The starting design is a 91-residue minibinder that lays a short strand and two helices against coenzyme PQQ synthesis protein D (PqqD) from Eubacteriales. Every structure and binding outcome described here is a computed prediction, not a measurement.

Target sequence: MEVKKQLVLREIAGDYALIPVGDTVIKNNGLFSLSETGARIWELLPQADGAEQLVDALLEEYDVDRETLSRDVDEFLEQLRQMEIL

Starting design: SNNSGTNRLFYLADKVKSEEEFEETLENLRPVKSILEKDPDEYYLKLFVRIVLGDVLKKWEEQAKTASPEIKEFLKELIKLAKEIIAMAEQ

This is the structural model for those sequences.
């Protein structure tokens, strides 16, 4: 999936932050705090062709049912699209 | 382990038009401050505070010049907290 803005993922004292960098201004002037799952979705985004592929990959790593993962993936991707990150 | 269970955007409104926007922005500045306190030397976090919060601070100061008395008081509180956070990032 194509990432349209420059952001870096940082682990800070066991928490995860997605931080804007470069000349790109986030539409909402914001900093993301991510769950562990959200951070993992972010890492997988460049290689994924869509939400289903992300869910498949996450099912290999987490003991969570498919319906829960699919909803969480869709919600996070929609947030990224609303911010024009995707 | 340290997963809070949700992804959160700490959005900083660059104009404050209502008490609701003030309260939301104030509540989002506190986590930004908290994250910075955990690692005050983190390069990208310091850069975010200096550039993004710094730009928003300038916009709040400009808005305060023409804002209604109520909005001006909200902006004063946000400006004070933003300056505190920026000073932490400059250490």
């Amino acid at each position: 999936m194509e990432v349209k803005k420059q952001l870096v993922l940082r682990e800070i004292a066991g928490d995860y932050a997605l931080i804007p960098v470069g000349d790109t201004v986030i539409k909402n002037n914001g900093l993301f705090s991510l769950s562990e799952t959200g951070a993992r979705i972010w890492e997988l985004l460049p290689q994924a062709d869509g939400a289903e592929q992300l869910v498949d990959a996450l099912l290999e790593e987490y003991d969570v049912d498919r319906e829960t993962l699919s909803r969480d993936v869709d919600e996070f991707l929609e947030q990224l699209r609303q911010m024009e990150i995707l | 382990s340290n997963n809070s269970g949700t992804n959160r955007l700490f959005y900083l409104a660059d104009k404050v038009k209502s008490e609701e926007e003030f309260e939301e922005t104030l509540e989002n500045l506190r986590p930004v401050k908290s994250i910075l306190e955990k690692d005050p030397d983190e390069y990208y976090l310091k850069l975010f505070v200096r550039i993004v919060l710094g730009d928003v601070l300038k916009k709040w100061e400009e808005q305060a010049k023409t804002a209604s008395p109520e909005i001006k008081e909200f902006l004063k509180e946000l400006i004070k907290l933003a300056k505190e956070i920026i000073a932490m990032a400059e250490q």

The binder's strand pairs with a target strand, forming backbone hydrogen bonds from R8 and F10 to target S33 and L31, while binder L12 continues the pattern onto target N29. The first helix sets I35 against target I12, and K38 in a salt bridge with target D15. In the loop beyond, binder E42 pairs with target R10. The second helix rests Y44 and F48 on largely nonpolar target surface, with V52 and V56 against target N29.

Each candidate adds a mutation to the working design, the best sequence so far.

## Candidate 1: F10->V

For F10->V, the model expects binding to rise. Both residues keep the backbone pairing with target L31, but the phenylalanine leans on polar target S33, whereas valine packs against L31 itself. Its branched side chain suits a strand and finds a nonpolar partner, either of which could explain the gain. V10 joins the working design.

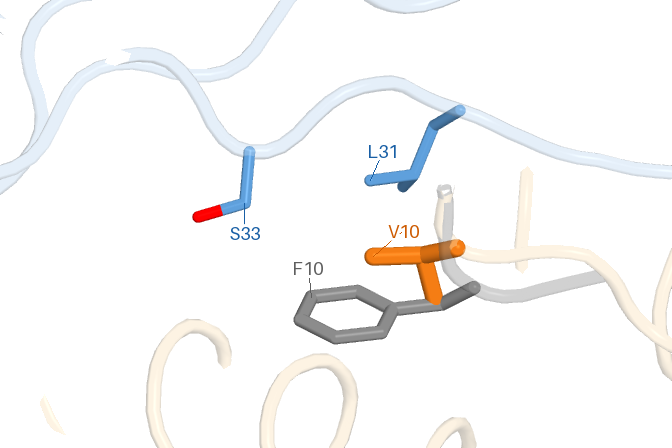
F10->V beside target L31 and S33, with the old side chain gray, the new one orange and target residues blue. These views use one predicted model apiece and draw its polar contacts as dashes; the discussion ignores those that don't recur across predictions.

## Candidate 2: L12->T

L12->T, when placed in the working design, shifts predicted binding sharply downward. L12 sits just past the strand, bonded backbone to backbone with target N29, and with threonine the binder cannot be placed reliably. Threonine's small, polar, beta-branched side chain may support this loop's shape poorly. L12 stays.

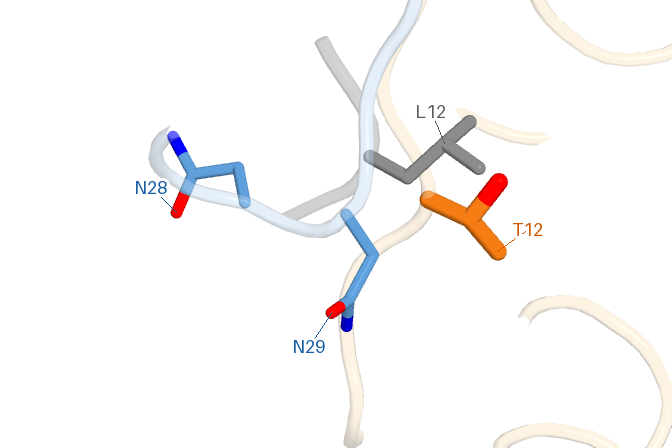
L12->T near target N28 and N29.

## Candidate 3: Y11->L

Relative to the working design, Y11->L seems to leave modelled complex formation about the same. This strand position gives up packing against target N29 and reaches target M83 instead. The new nonpolar contact may roughly repay the lost one, and Y11 is retained.

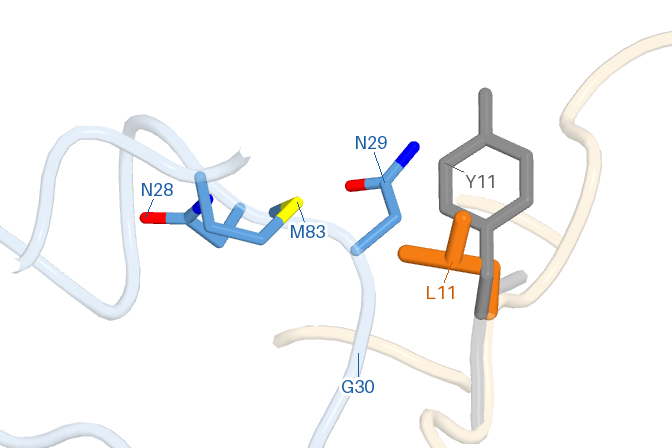
Y11->L with target N28, N29, G30 and M83.

## Candidate 4: E42->M

The sequence containing E42->M is predicted to bind far more loosely. The loop glutamate forms a salt bridge with target R10 and lies against target I12. Methionine offers similar reach without the charge, and the model finds no dependable arrangement for the complex. This suggests that packing alone cannot replace the ion pair, and E42 remains.

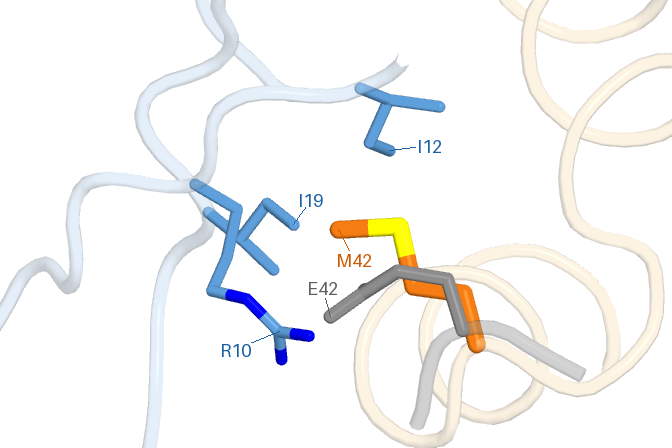
E42->M facing target R10, I12 and I19.

## Candidate 5: D55->R

For D55->R, the model expects stronger binding. The aspartate, on the second helix, has no lasting contact with the target. Arginine reaches across to hydrogen bond with the backbone of target V25, I26 and N28, and also with target N29. Carbonyl oxygens are often exposed where a helix ends, as the target's does here, and they probably welcome a long, positively charged donor. R55 is carried forward.

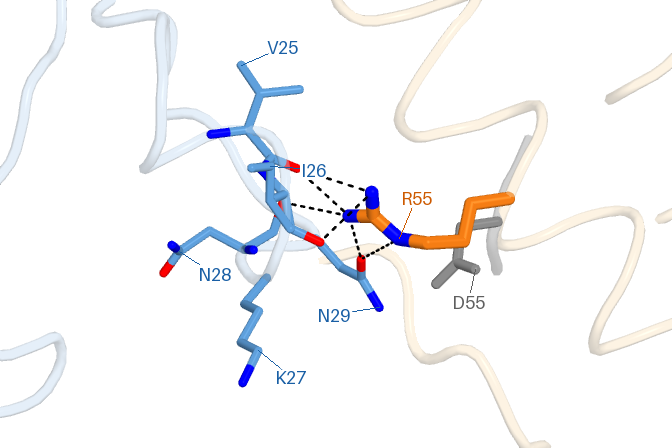
D55->R alongside target V25, I26, K27, N28 and N29.

## Candidate 6: E42->Y

Placing E42->Y in the working design makes predicted binding much less favorable. Where glutamate engages target R10 and I12, the tyrosine variant has no trustworthy placement. An aromatic ring can stack on arginine, but here it appears a poor substitute for a negative charge, and its bulk may add to the problem. The mutation is dropped.

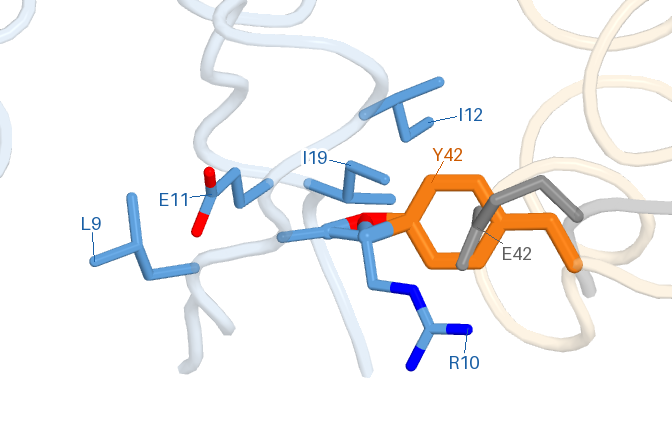
E42->Y with target L9, R10, E11, I12 and I19.

## Candidate 7: Y44->W

Compared with the working design, Y44->W seems to disfavor complex formation in the model. From the second helix, either ring packs against target V8, R10, I19 and V21, so the contacts do not explain the loss. The larger indole may simply fit that surface less comfortably. Y44 is kept.

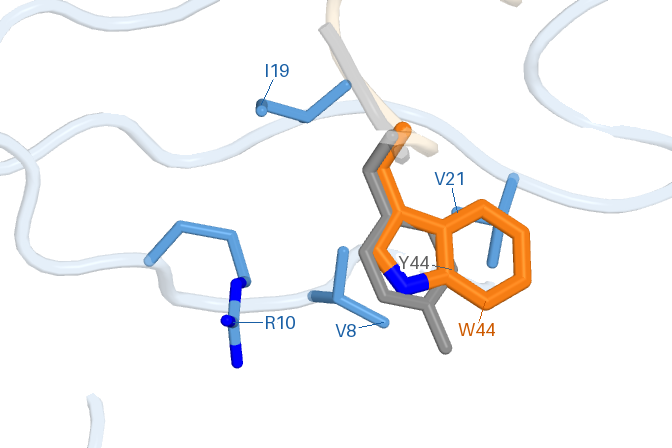
Y44->W against target V8, R10, I19 and V21.

## Candidate 8: F48->D

With F48->D, the sequence is expected to bind much more weakly. The phenylalanine extends from the second helix over target P20, G30 and L31, while aspartate leaves the binder's position uncertain. The likely cost is twofold: the ring's packing disappears, and a charge that prefers water faces a nonpolar patch. F48 stays.

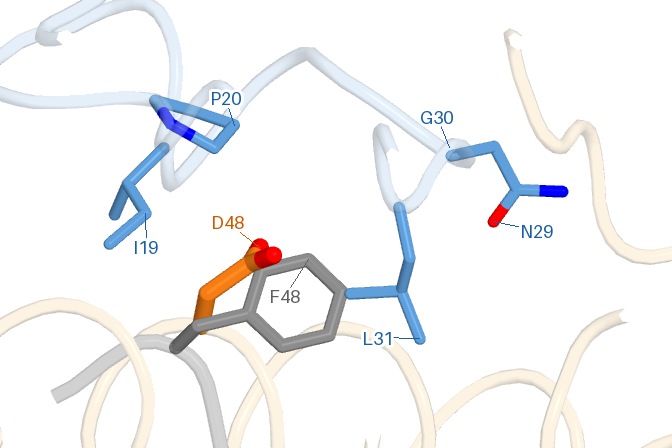
F48->D among target I19, P20, N29, G30 and L31.

## Candidate 9: P31->I

For P31->I, the model expects binding to improve. Neither residue at this site in the first helix touches the target consistently, though binder E42 now adds packing against target R10. Proline lacks the backbone hydrogen that a helix uses for bonding, so replacing it may steady the helix and the loop that follows. I31 enters the working design.

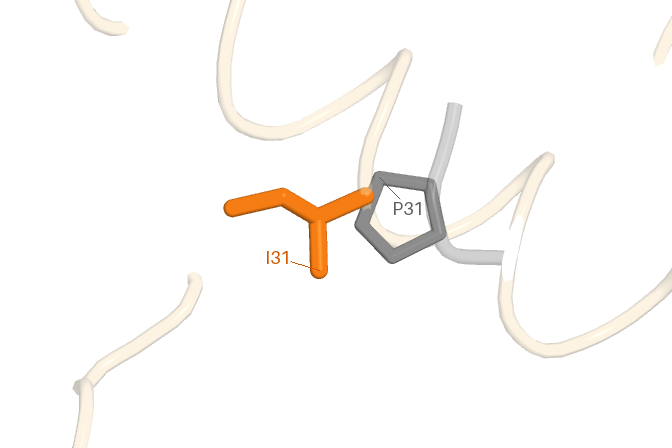
P31->I, with no target residue near enough to draw.

## Candidate 10: L12->F

L12->F, added to the working design, leaves predicted binding roughly where it was. Phenylalanine preserves the backbone pairing with target N29 and adds a hydrogen bond to it from the binder backbone, but binder V56 loses its packing on that same residue. These changes may cancel, and L12 is retained.

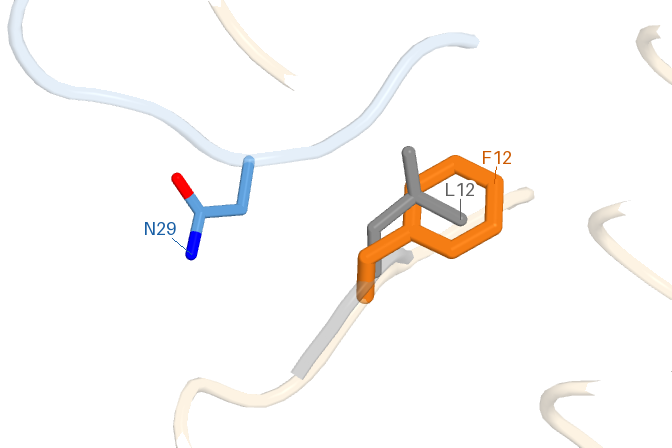
L12->F next to target N29.

## Candidate 11: N3->E

Relative to the working design, N3->E appears to have little effect on computed complex formation. The asparagine, in the binder's opening loop, only grazes target D15, S35 and E36, and glutamate merely brushes target T37. Such loose contact probably gives either side chain little influence. N3 remains.

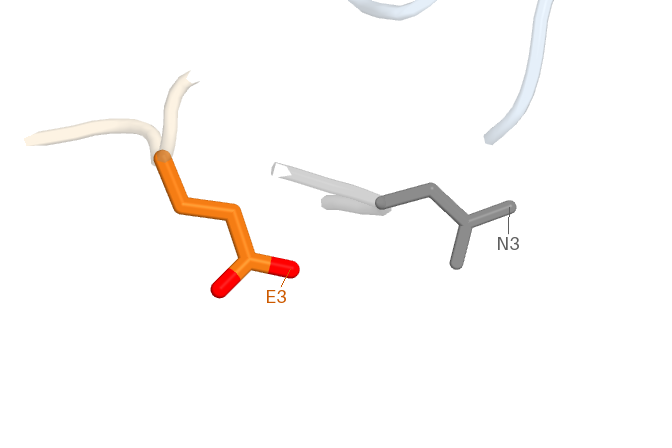
N3->E, with the old binder overlaid on the new pose and no target residue close enough to show.

## Candidate 12: L45->Y

The sequence containing L45->Y is predicted to bind more loosely. Leucine, on the second helix, hardly reaches target I19 and L31, whereas tyrosine packs against both. However, binder D14 loses a hydrogen bond to target N29, and binder E42 comes away from target I12. The larger ring may gain its own contacts by displacing others, and it is not kept.

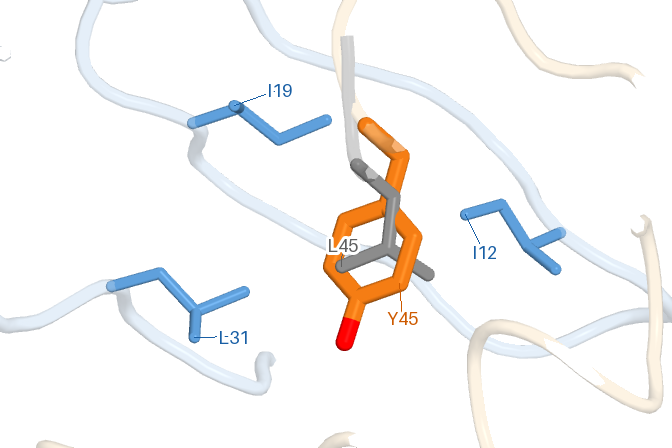
L45->Y near target I12, I19 and L31.

## Candidate 13: N7->E

For N7->E, the model expects binding to hold about level. Just before the strand, asparagine packs against target L34 and F76 and hydrogen bonds with target S35. Glutamate keeps only the F76 contact and approaches the like charge of target E75. Meanwhile, binder T6 gains hydrogen bonds with target D72 and the backbone of target S35, which may compensate. N7 stays.

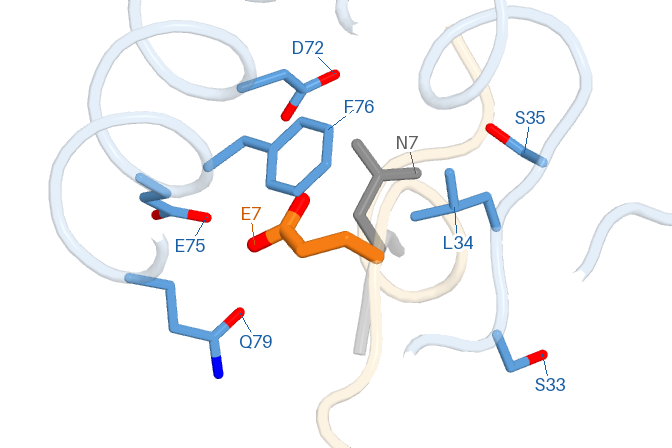
N7->E with target neighbors including L34, S35, D72, E75 and F76.

## Candidate 14: Y11->T

In the working design, Y11->T shifts predicted binding unfavorably. Tyrosine rests against target N29, while threonine only skims target N29, G30 and M83. Since leucine is tolerated, this position seems to need enough length to pack against the target, with or without a ring. Y11 is kept.

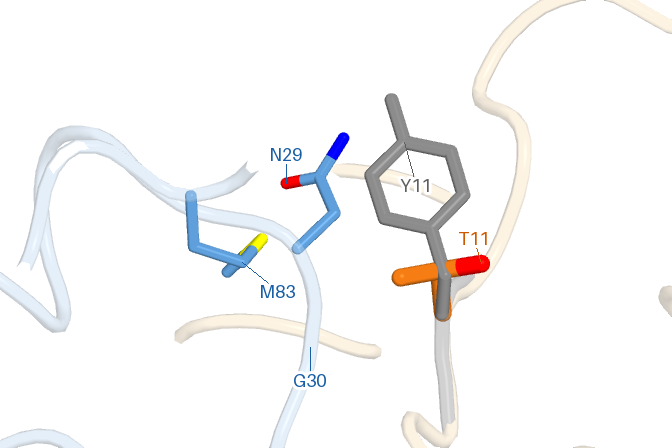
Y11->T beside target N29, G30 and M83.

## Candidate 15: L9->Y

Against the working design, L9->Y seems to favor complex formation in the model. Leucine projects from the strand onto target F32 and M83. Tyrosine keeps those partners, extends its packing to target G30 and L31, and hydrogen bonds to the backbone of G30. A ring with a polar tip plausibly suits a site that mixes nonpolar side chains with accessible backbone. Y9 is carried forward.

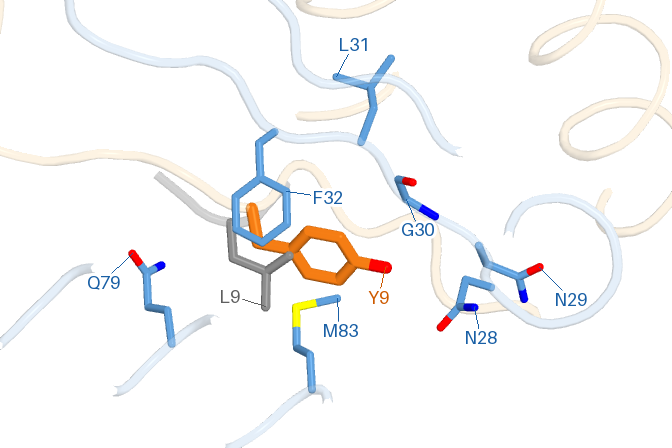
L9->Y among target residues including G30, L31, F32 and M83.

## Candidate 16: E42->S

The sequence carrying E42->S is expected to bind less tightly. Serine scarcely reaches target R10, giving up the salt bridge and the packing on target R10 and I12. Binder D39 now packs against I12, which may soften the loss. As with methionine and tyrosine, the missing negative charge is the likely cause, and E42 remains.

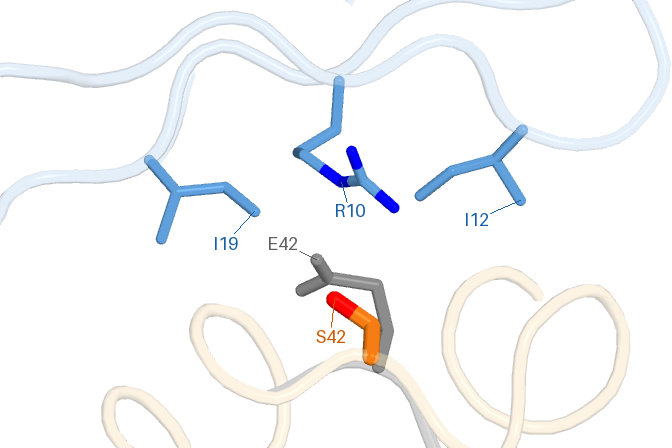
E42->S facing target R10, I12 and I19.

## The final design

The best design combines L9->Y + F10->V + P31->I + D55->R. It is predicted to bind far better than the starting design, and its interface is modelled with confidence.

Final design: SNNSGTNRYVYLADKVKSEEEFEETLENLRIVKSILEKDPDEYYLKLFVRIVLGRVLKKWEEQAKTASPEIKEFLKELIKLAKEIIAMAEQ

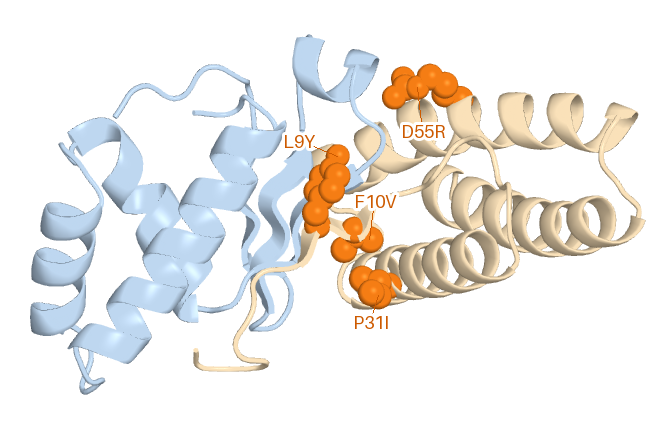
The whole final complex, with the target pale blue, the binder pale orange and the side chains of Y9, V10, I31 and R55 as orange spheres.

## What PqqD wants from a binder

The predictions favor a binder strand paired with target L31 and S33. Along it, they prefer tyrosine at position 9 to cover target F32 and M83, valine at 10, and a side chain long enough to pack at 11. Leucine and phenylalanine both serve at 12. Elsewhere on the binder, they favor glutamate at 42 for target R10, tyrosine at 44 and phenylalanine at 48 for the nonpolar surface around target I19, and arginine at 55 for the backbone around target I26. Isoleucine is preferred to proline at 31, even without steady target contact.

The changes to avoid, by these predictions, are loss of the charge at binder position 42, aspartate at 48, threonine at 11 or 12, and the added bulk of tryptophan at 44 or tyrosine at 45.